The starting design was a 69-residue minibinder modelled with its two helices lying against a mostly helical face of the WAC domain of DDT domain-containing protein DDB_G0282237 from Dictyostelium discoideum.

Target sequence: EEYFVIKFTKEHFKRYKDYIDRYELYRQKIWTCSITGKQNLTFEEALLSEKNASEKVSKVSELLLPHCLEFIQYKEITLEEMTNQLYEFLLMNYYPGEIVSFKKAN

Starting binder sequence: SPRRRTNREAIRAIIEWQEEIERRGRERAARAASPRLRARIEDIREILSVFARLLKRGLEELLREEEAQ

Predicted starting complex, target first:
């Protein structure tokens, strides 16, 4: 049985007309990355922008998550203190193109 | 000893945290000695903003599951 698939949403269509109408909607530059706020993207560009932003963060999340969970769940330090510590930590340890050095400097 | 927050309270705390990330980022960018340092501060702000958003999404999903029961 034949069907049409939009791979980046996994949507299936039996009729070509329904598939192409949906695909053409996704090609319009009306979409926004929900994470960075970048506007005037196609739907696929917005998904890629979200993926890239998430991947950038994942490389430091192991260091951030336990500290942030303690604050969020138990309020061990003030919000201002936590935020300042995180800015200083990343200023000392994060360099564009040196994501591996975060791991090595640990 | 500190009392554990509910998921709803935690989400509100993250919203306040998102505001503090932006405020601190503006303050540090305003004091930056060079455009290069200002750009690094903006990158760091984006990392923290994305991380806070993802954490909030996870808690919102847990809250929706709680309310569906």
């Amino acid at each position: 049985e034949e069907y049409f698939v939009i791979k980046f949403t996994k949507e299936h269509f039996k009729r070509y007309k329904d598939y192409i109408d949906r695909y053409e909607l996704y090609r319009q530059k009306i979409w926004t990355c929900s994470i960075t706020g970048k506007q005037n993207l196609t739907f696929e560009e917005a998904l890629l922008s979200e993926k890239n932003a998430s991947e950038k963060v994942s490389k430091v999340s192991e260091l951030l998550l336990p500290h942030c969970l303690e604050f969020i769940q138990y309020k061990e330090i003030t919000l201002e203190e936590m935020t300042n510590q995180l800015y200083e930590f990343l200023l000392m340890n994060y360099y564009p193109g040196e994501i591996v050095s975060f791991k090595k400097a640990n | 000893s500190p009392r554990r927050r509910t998921n709803r309270e935690a989400i509100r705390a993250i919203i306040e945290w998102q505001e503090e990330i932006e405020r601190r980022g503006r303050e540090r960018a305003a004091r930056a000695a060079s455009p290069r340092l200002r750009a690094r501060i903006e990158d760091i702000r984006e990392i923290l903003s994305v991380f806070a958003r993802l954490l909030k999404r996870g808690l919102e999903e847990l809250l929706r599951e709680e309310e569906a029961q």

Binder helix 1 set Trp17 against target Cys68, Leu79, Met82 and Leu86. Helix 2 presented a hydrophobic stripe of Ile44, Ile47, Leu48, Val50 and Phe51, while the binder's N-terminal loop ran beside target Ile72 to Lys75. All structures and effects came from computed models and their interface scores, with nothing measured experimentally. Each mutant was built on and compared with the reference, the best design up to that point.

## Mutant 1: Leu55Arg

Leu55Arg scored about level with the starting design. This helix 2 leucine only grazed target Leu65, Cys68, Leu69 and Ile72, and arginine lay just as loosely near Leu69, Ile72 and Gln73. There was probably little packing to lose, and leucine was retained.

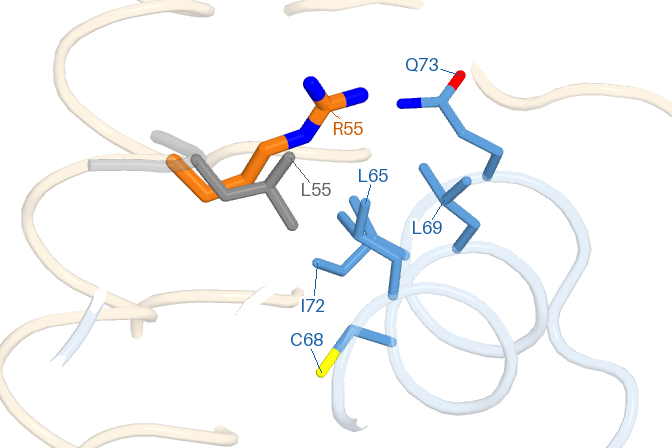
Leu55Arg is shown with the old side chain in gray, the new in orange, and target Leu65, Cys68, Leu69, Ile72 and Gln73 in blue. These views use one predicted model apiece and draw its polar contacts as dashes; the description keeps to bonds found in a majority of the models.

## Mutant 2: Ala10Val and Arg24Leu

Ala10Val with Arg24Leu, both in helix 1, scored slightly above the start and became the reference. Valine packed against target Ile72, which alanine had scarcely reached. Leucine kept the arginine's contact with target Thr83 and traded Tyr87 for Glu80 and Asn84. Added nonpolar packing may have helped, but neither swap was tested alone.

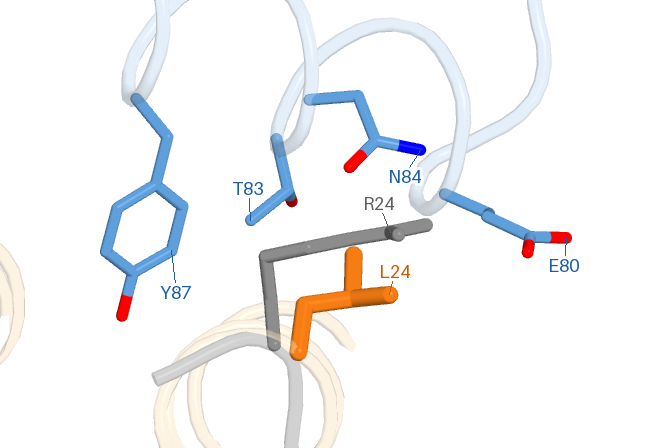
Arg24Leu is shown with target Glu80, Thr83, Asn84 and Tyr87.

## Mutant 3: Leu24Ile and Arg28Tyr

Combining Leu24Ile and Arg28Tyr left the score essentially unchanged, and neither was kept. Isoleucine preserved the leucine's contacts and added target Tyr87. One helical turn along, tyrosine packed against target Tyr87, Glu88 and Leu91 and hydrogen-bonded to Glu88. These gains may have been offset by losing the arginine's salt bridge to Glu88 and hydrogen bond to Asn84.

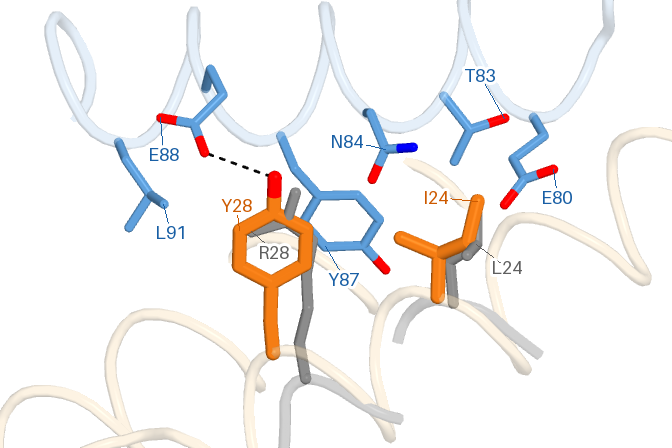
Leu24Ile and Arg28Tyr appear beside target Glu80, Thr83, Asn84, Tyr87, Glu88 and Leu91.

## Mutant 4: Ile21Tyr

Ile21Tyr was inferior by the score and was discarded. Either residue at this helix 1 position made a backbone hydrogen bond to target Tyr87. Nearby binder Trp17, however, lost its packing against target Cys68 and Ile72, suggesting that the bulkier ring disturbed the seating of the tryptophan.

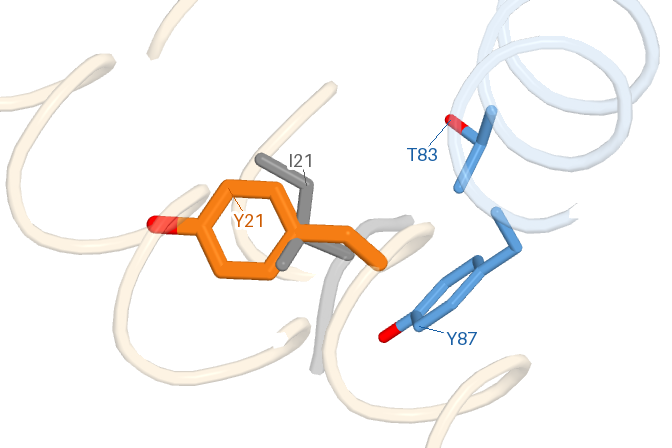
Ile21Tyr is shown with target Thr83 and Tyr87.

## Mutant 5: Arg53Tyr

The Arg53Tyr mutant scored on a par with the reference. In helix 2, arginine had only brushed target Ser34 and Ile35, whereas tyrosine hydrogen-bonded to the Ser34 backbone and rested on Ile35. The closer contact with this loop brought no evident benefit, so arginine stayed.

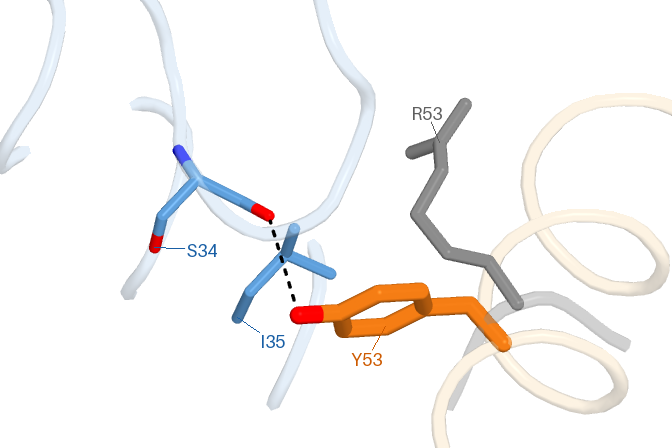
Arg53Tyr appears beside target Ser34 and Ile35.

## Mutant 6: Arg57Thr

Arg57Thr made no appreciable difference to the score and was not adopted. Neither side chain held a stable target contact from this helix 2 position, which may explain why length and charge mattered little.

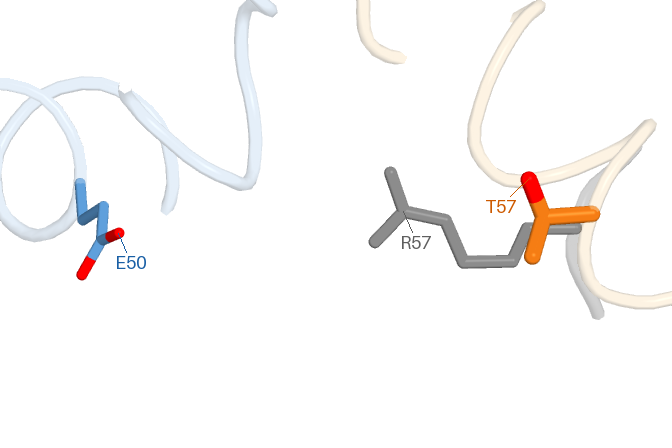
Arg57Thr is shown with target Glu50.

## Mutant 7: Ile47Tyr

Ile47Tyr scored slightly below the reference and was dropped. The helix 2 isoleucine lay against target Lys56, Val60 and Tyr94. Tyrosine reached Val57, Val60, Leu64, Leu90 and Ile99 and hydrogen-bonded to the Ser61 backbone. Accommodating it may have cost its neighbours: binder Asp43 lost a salt bridge to target Lys56, and binder Phe51 lost contact with target Val57.

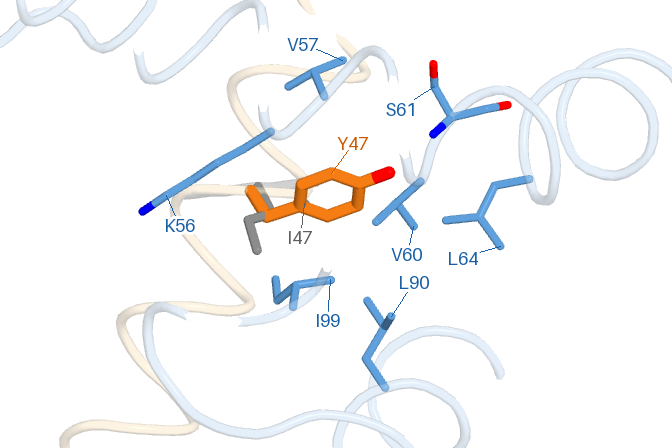
Ile47Tyr is drawn among target Lys56, Val57, Val60, Ser61, Leu64, Leu90 and Ile99.

## Mutant 8: Arg40Met

With Arg40Met, the score stayed about the same. The helix 2 arginine had hydrogen-bonded to the backbone of target Leu91 and Tyr94, while methionine packed against both residues and Tyr95. Nonpolar contact apparently compensated for the polar bonds, and the reference stood.

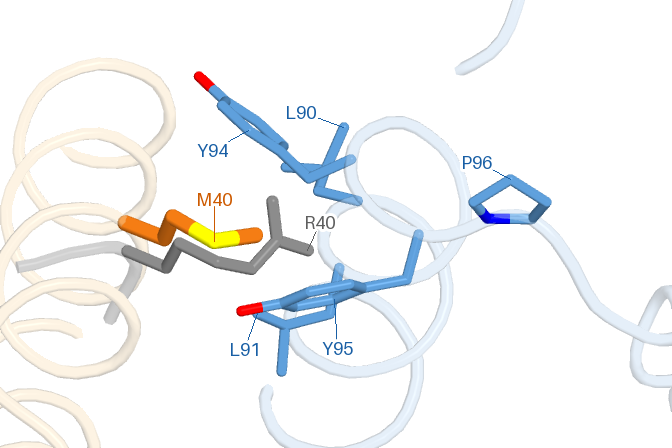
Arg40Met is shown with target Leu90, Leu91, Tyr94, Tyr95 and Pro96.

## Mutant 9: Arg5Thr

Arg5Thr was neutral by the score and was not carried forward. The loop arginine had packed against target Ile72 and Gln73 and hydrogen-bonded to their backbones, but threonine merely skimmed Ile72. Gains elsewhere, including binder Leu48 against target Leu64, may have balanced the looser loop.

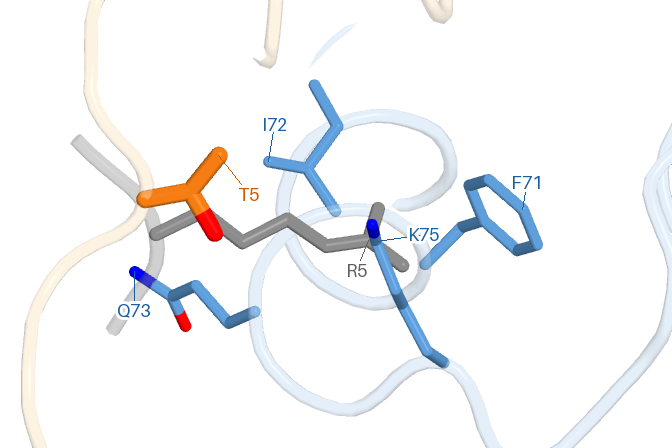
Arg5Thr appears beside target Phe71, Ile72, Gln73 and Lys75.

## Mutant 10: Arg3Ile

The Arg3Ile swap roughly matched the reference in score and was set aside. Both side chains made only glancing contact with target Gln73 and Tyr74, consistent with a loop position that contributed little.

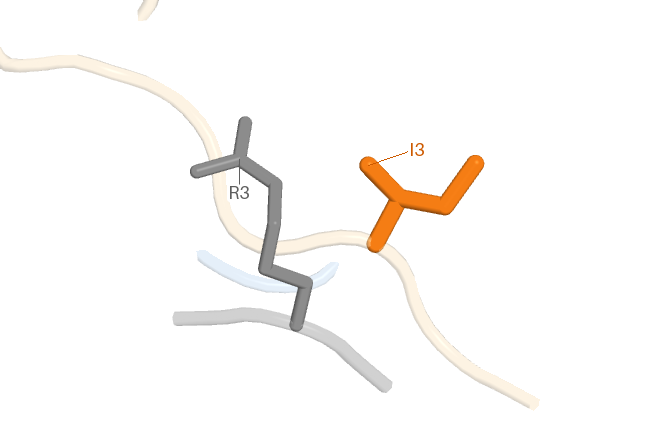
Arg3Ile is shown with no target residue near enough to draw.

## Mutant 11: Phe51Ile

Phe51Ile was superior by the score and became the reference. Isoleucine kept the contacts with target Ser61, Leu64, Leu65 and Cys68, giving up Val57. Binder Leu55 also gained packing against target Leu65, and binder Arg4 a hydrogen bond to target Tyr74. The smaller, branched side chain may have let helix 2 settle better against this largely nonpolar surface.

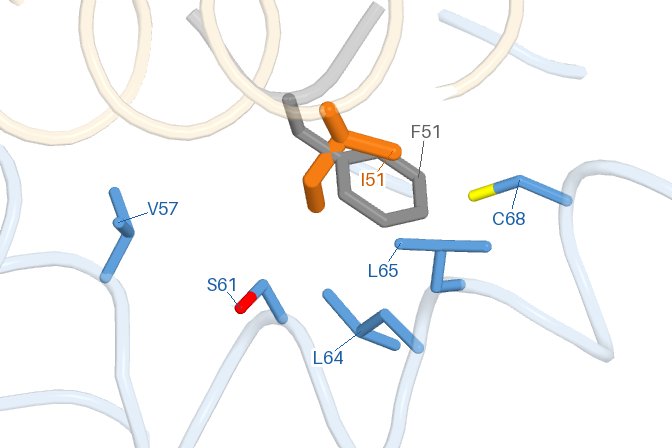
Phe51Ile is drawn among target Val57, Ser61, Leu64, Leu65 and Cys68.

## Mutant 12: Asp43Gln

Asp43Gln scored neither clearly above nor below the reference, so aspartate remained. Neutral glutamine gave up the salt bridge from helix 2 to target Lys56 and lay loosely near Lys56, Tyr94 and Pro96. Either the bridge mattered little, or new hydrogen bonds from binder Arg5 to the target backbone may have compensated.

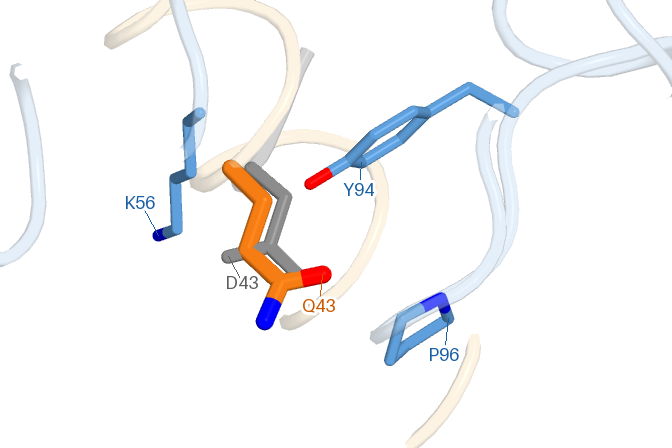
Asp43Gln is shown with target Lys56, Tyr94 and Pro96.

## Mutant 13: Val50Met

Val50Met scored slightly above the reference and replaced it. Valine had touched target Ile35 and Val57, and methionine added Thr36, Ala53 and Lys56. Its long, flexible side chain probably better spanned the space between the target's loop and helix. Further along helix 2, binder Arg53 and Leu54 gained packing against target Ile35, and binder Arg57 hydrogen-bonded to target Ser34.

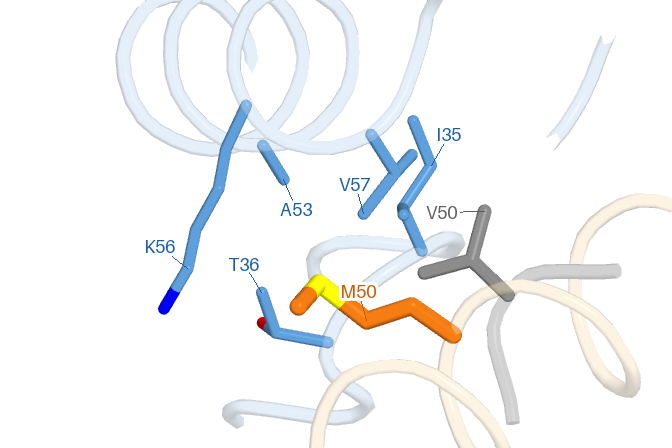
Val50Met is drawn among target Ile35, Thr36, Ala53, Lys56 and Val57.

## Mutant 14: Arg4Ala

The Arg4Ala mutant scored below the reference and was rejected. Arginine had lain against target Gln73 and Tyr74, whereas alanine reached only Tyr74. Binder Arg5 also lost its backbone hydrogen bond to target Gln73, and binder Val10 its packing against target Ile72 and Gln73. The long side chain may therefore have held the loop and adjoining helix in place.

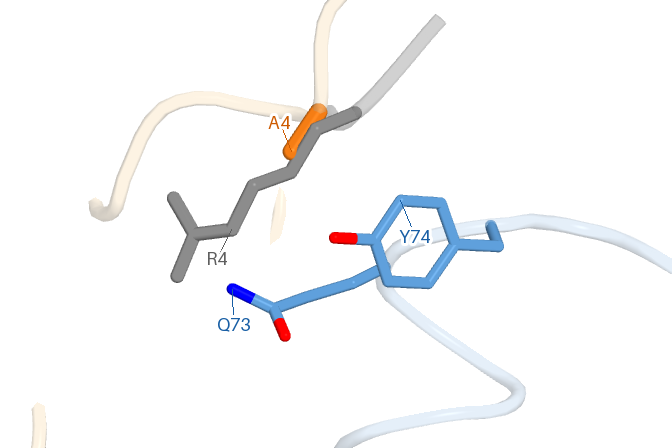
Arg4Ala appears beside target Gln73 and Tyr74.

## Mutant 15: Glu46Val and Leu54Trp

Glu46Val with Leu54Trp, both in helix 2, scored about even with the reference and was not kept. Glutamate had hardly reached target Lys56, while valine packed against Ile35 and Thr36. Tryptophan met target Ser61 and Leu65 instead of the leucine's partner, Ile35. Losses elsewhere, including binder Met50 against target Ile35 and binder Arg45 against target Tyr87, may have cancelled these gains.

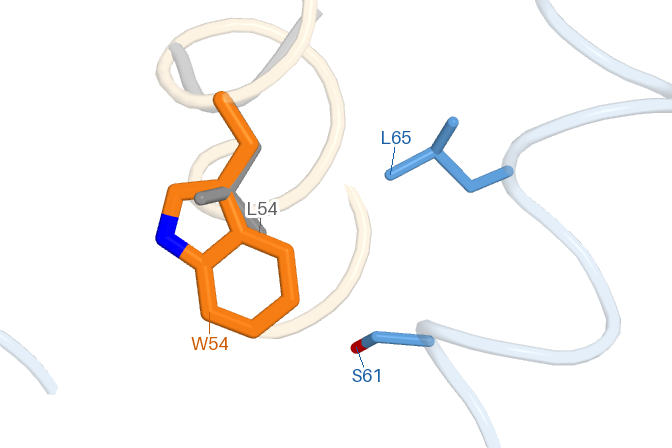
Leu54Trp is shown with target Ser61 and Leu65, with the old binder superimposed on the new pose.

## Final design and target preferences

The best design was mutant 13, carrying Ala10Val, Arg24Leu, Val50Met and Phe51Ile. It scored far above the start, and its interface was predicted with moderate confidence.

Final binder sequence: SPRRRTNREVIRAIIEWQEEIERLGRERAARAASPRLRARIEDIREILSMIARLLKRGLEELLREEEAQ

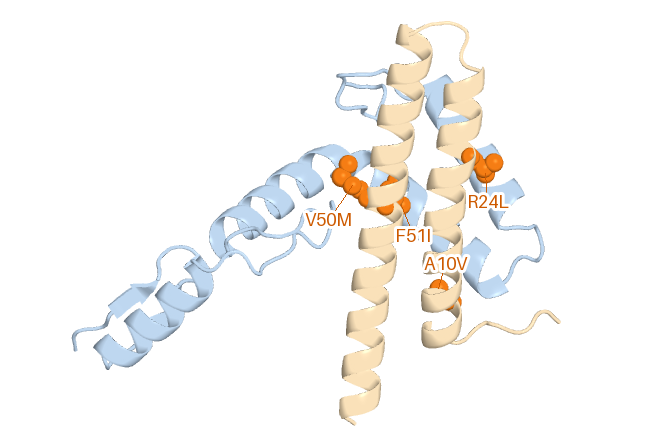
The final complex is shown with the target in pale blue, the binder in pale orange, and side chains that differ from the start as orange spheres.

The predictions favored a hydrophobic interface with polar edges. Binder Trp17 lay against target Cys68, Ile72, Leu79, Met82 and Leu86, and binder Ile44 and Leu48 against target Tyr87 and Leu90. These three were never varied, so their importance was inferred from contacts alone. On the binder, a branched aliphatic residue was preferred to phenylalanine at 51, and a long, flexible nonpolar one was slightly preferred at 50. Val10 and Leu24 gave a small advantage as a pair, and Arg4 appeared to support the loop against target Gln73 and Tyr74.

The models disfavored trimming binder position 4 to alanine and replacing isoleucine with tyrosine at 21 or 47. Binder positions 3, 5, 28, 40, 43, 46 and 53 to 55, along with 57, tolerated the swaps tried without benefit. Overall, the predictions favored side chains that suited the available space and let their neighbours stay engaged, and extra contacts alone were often not enough.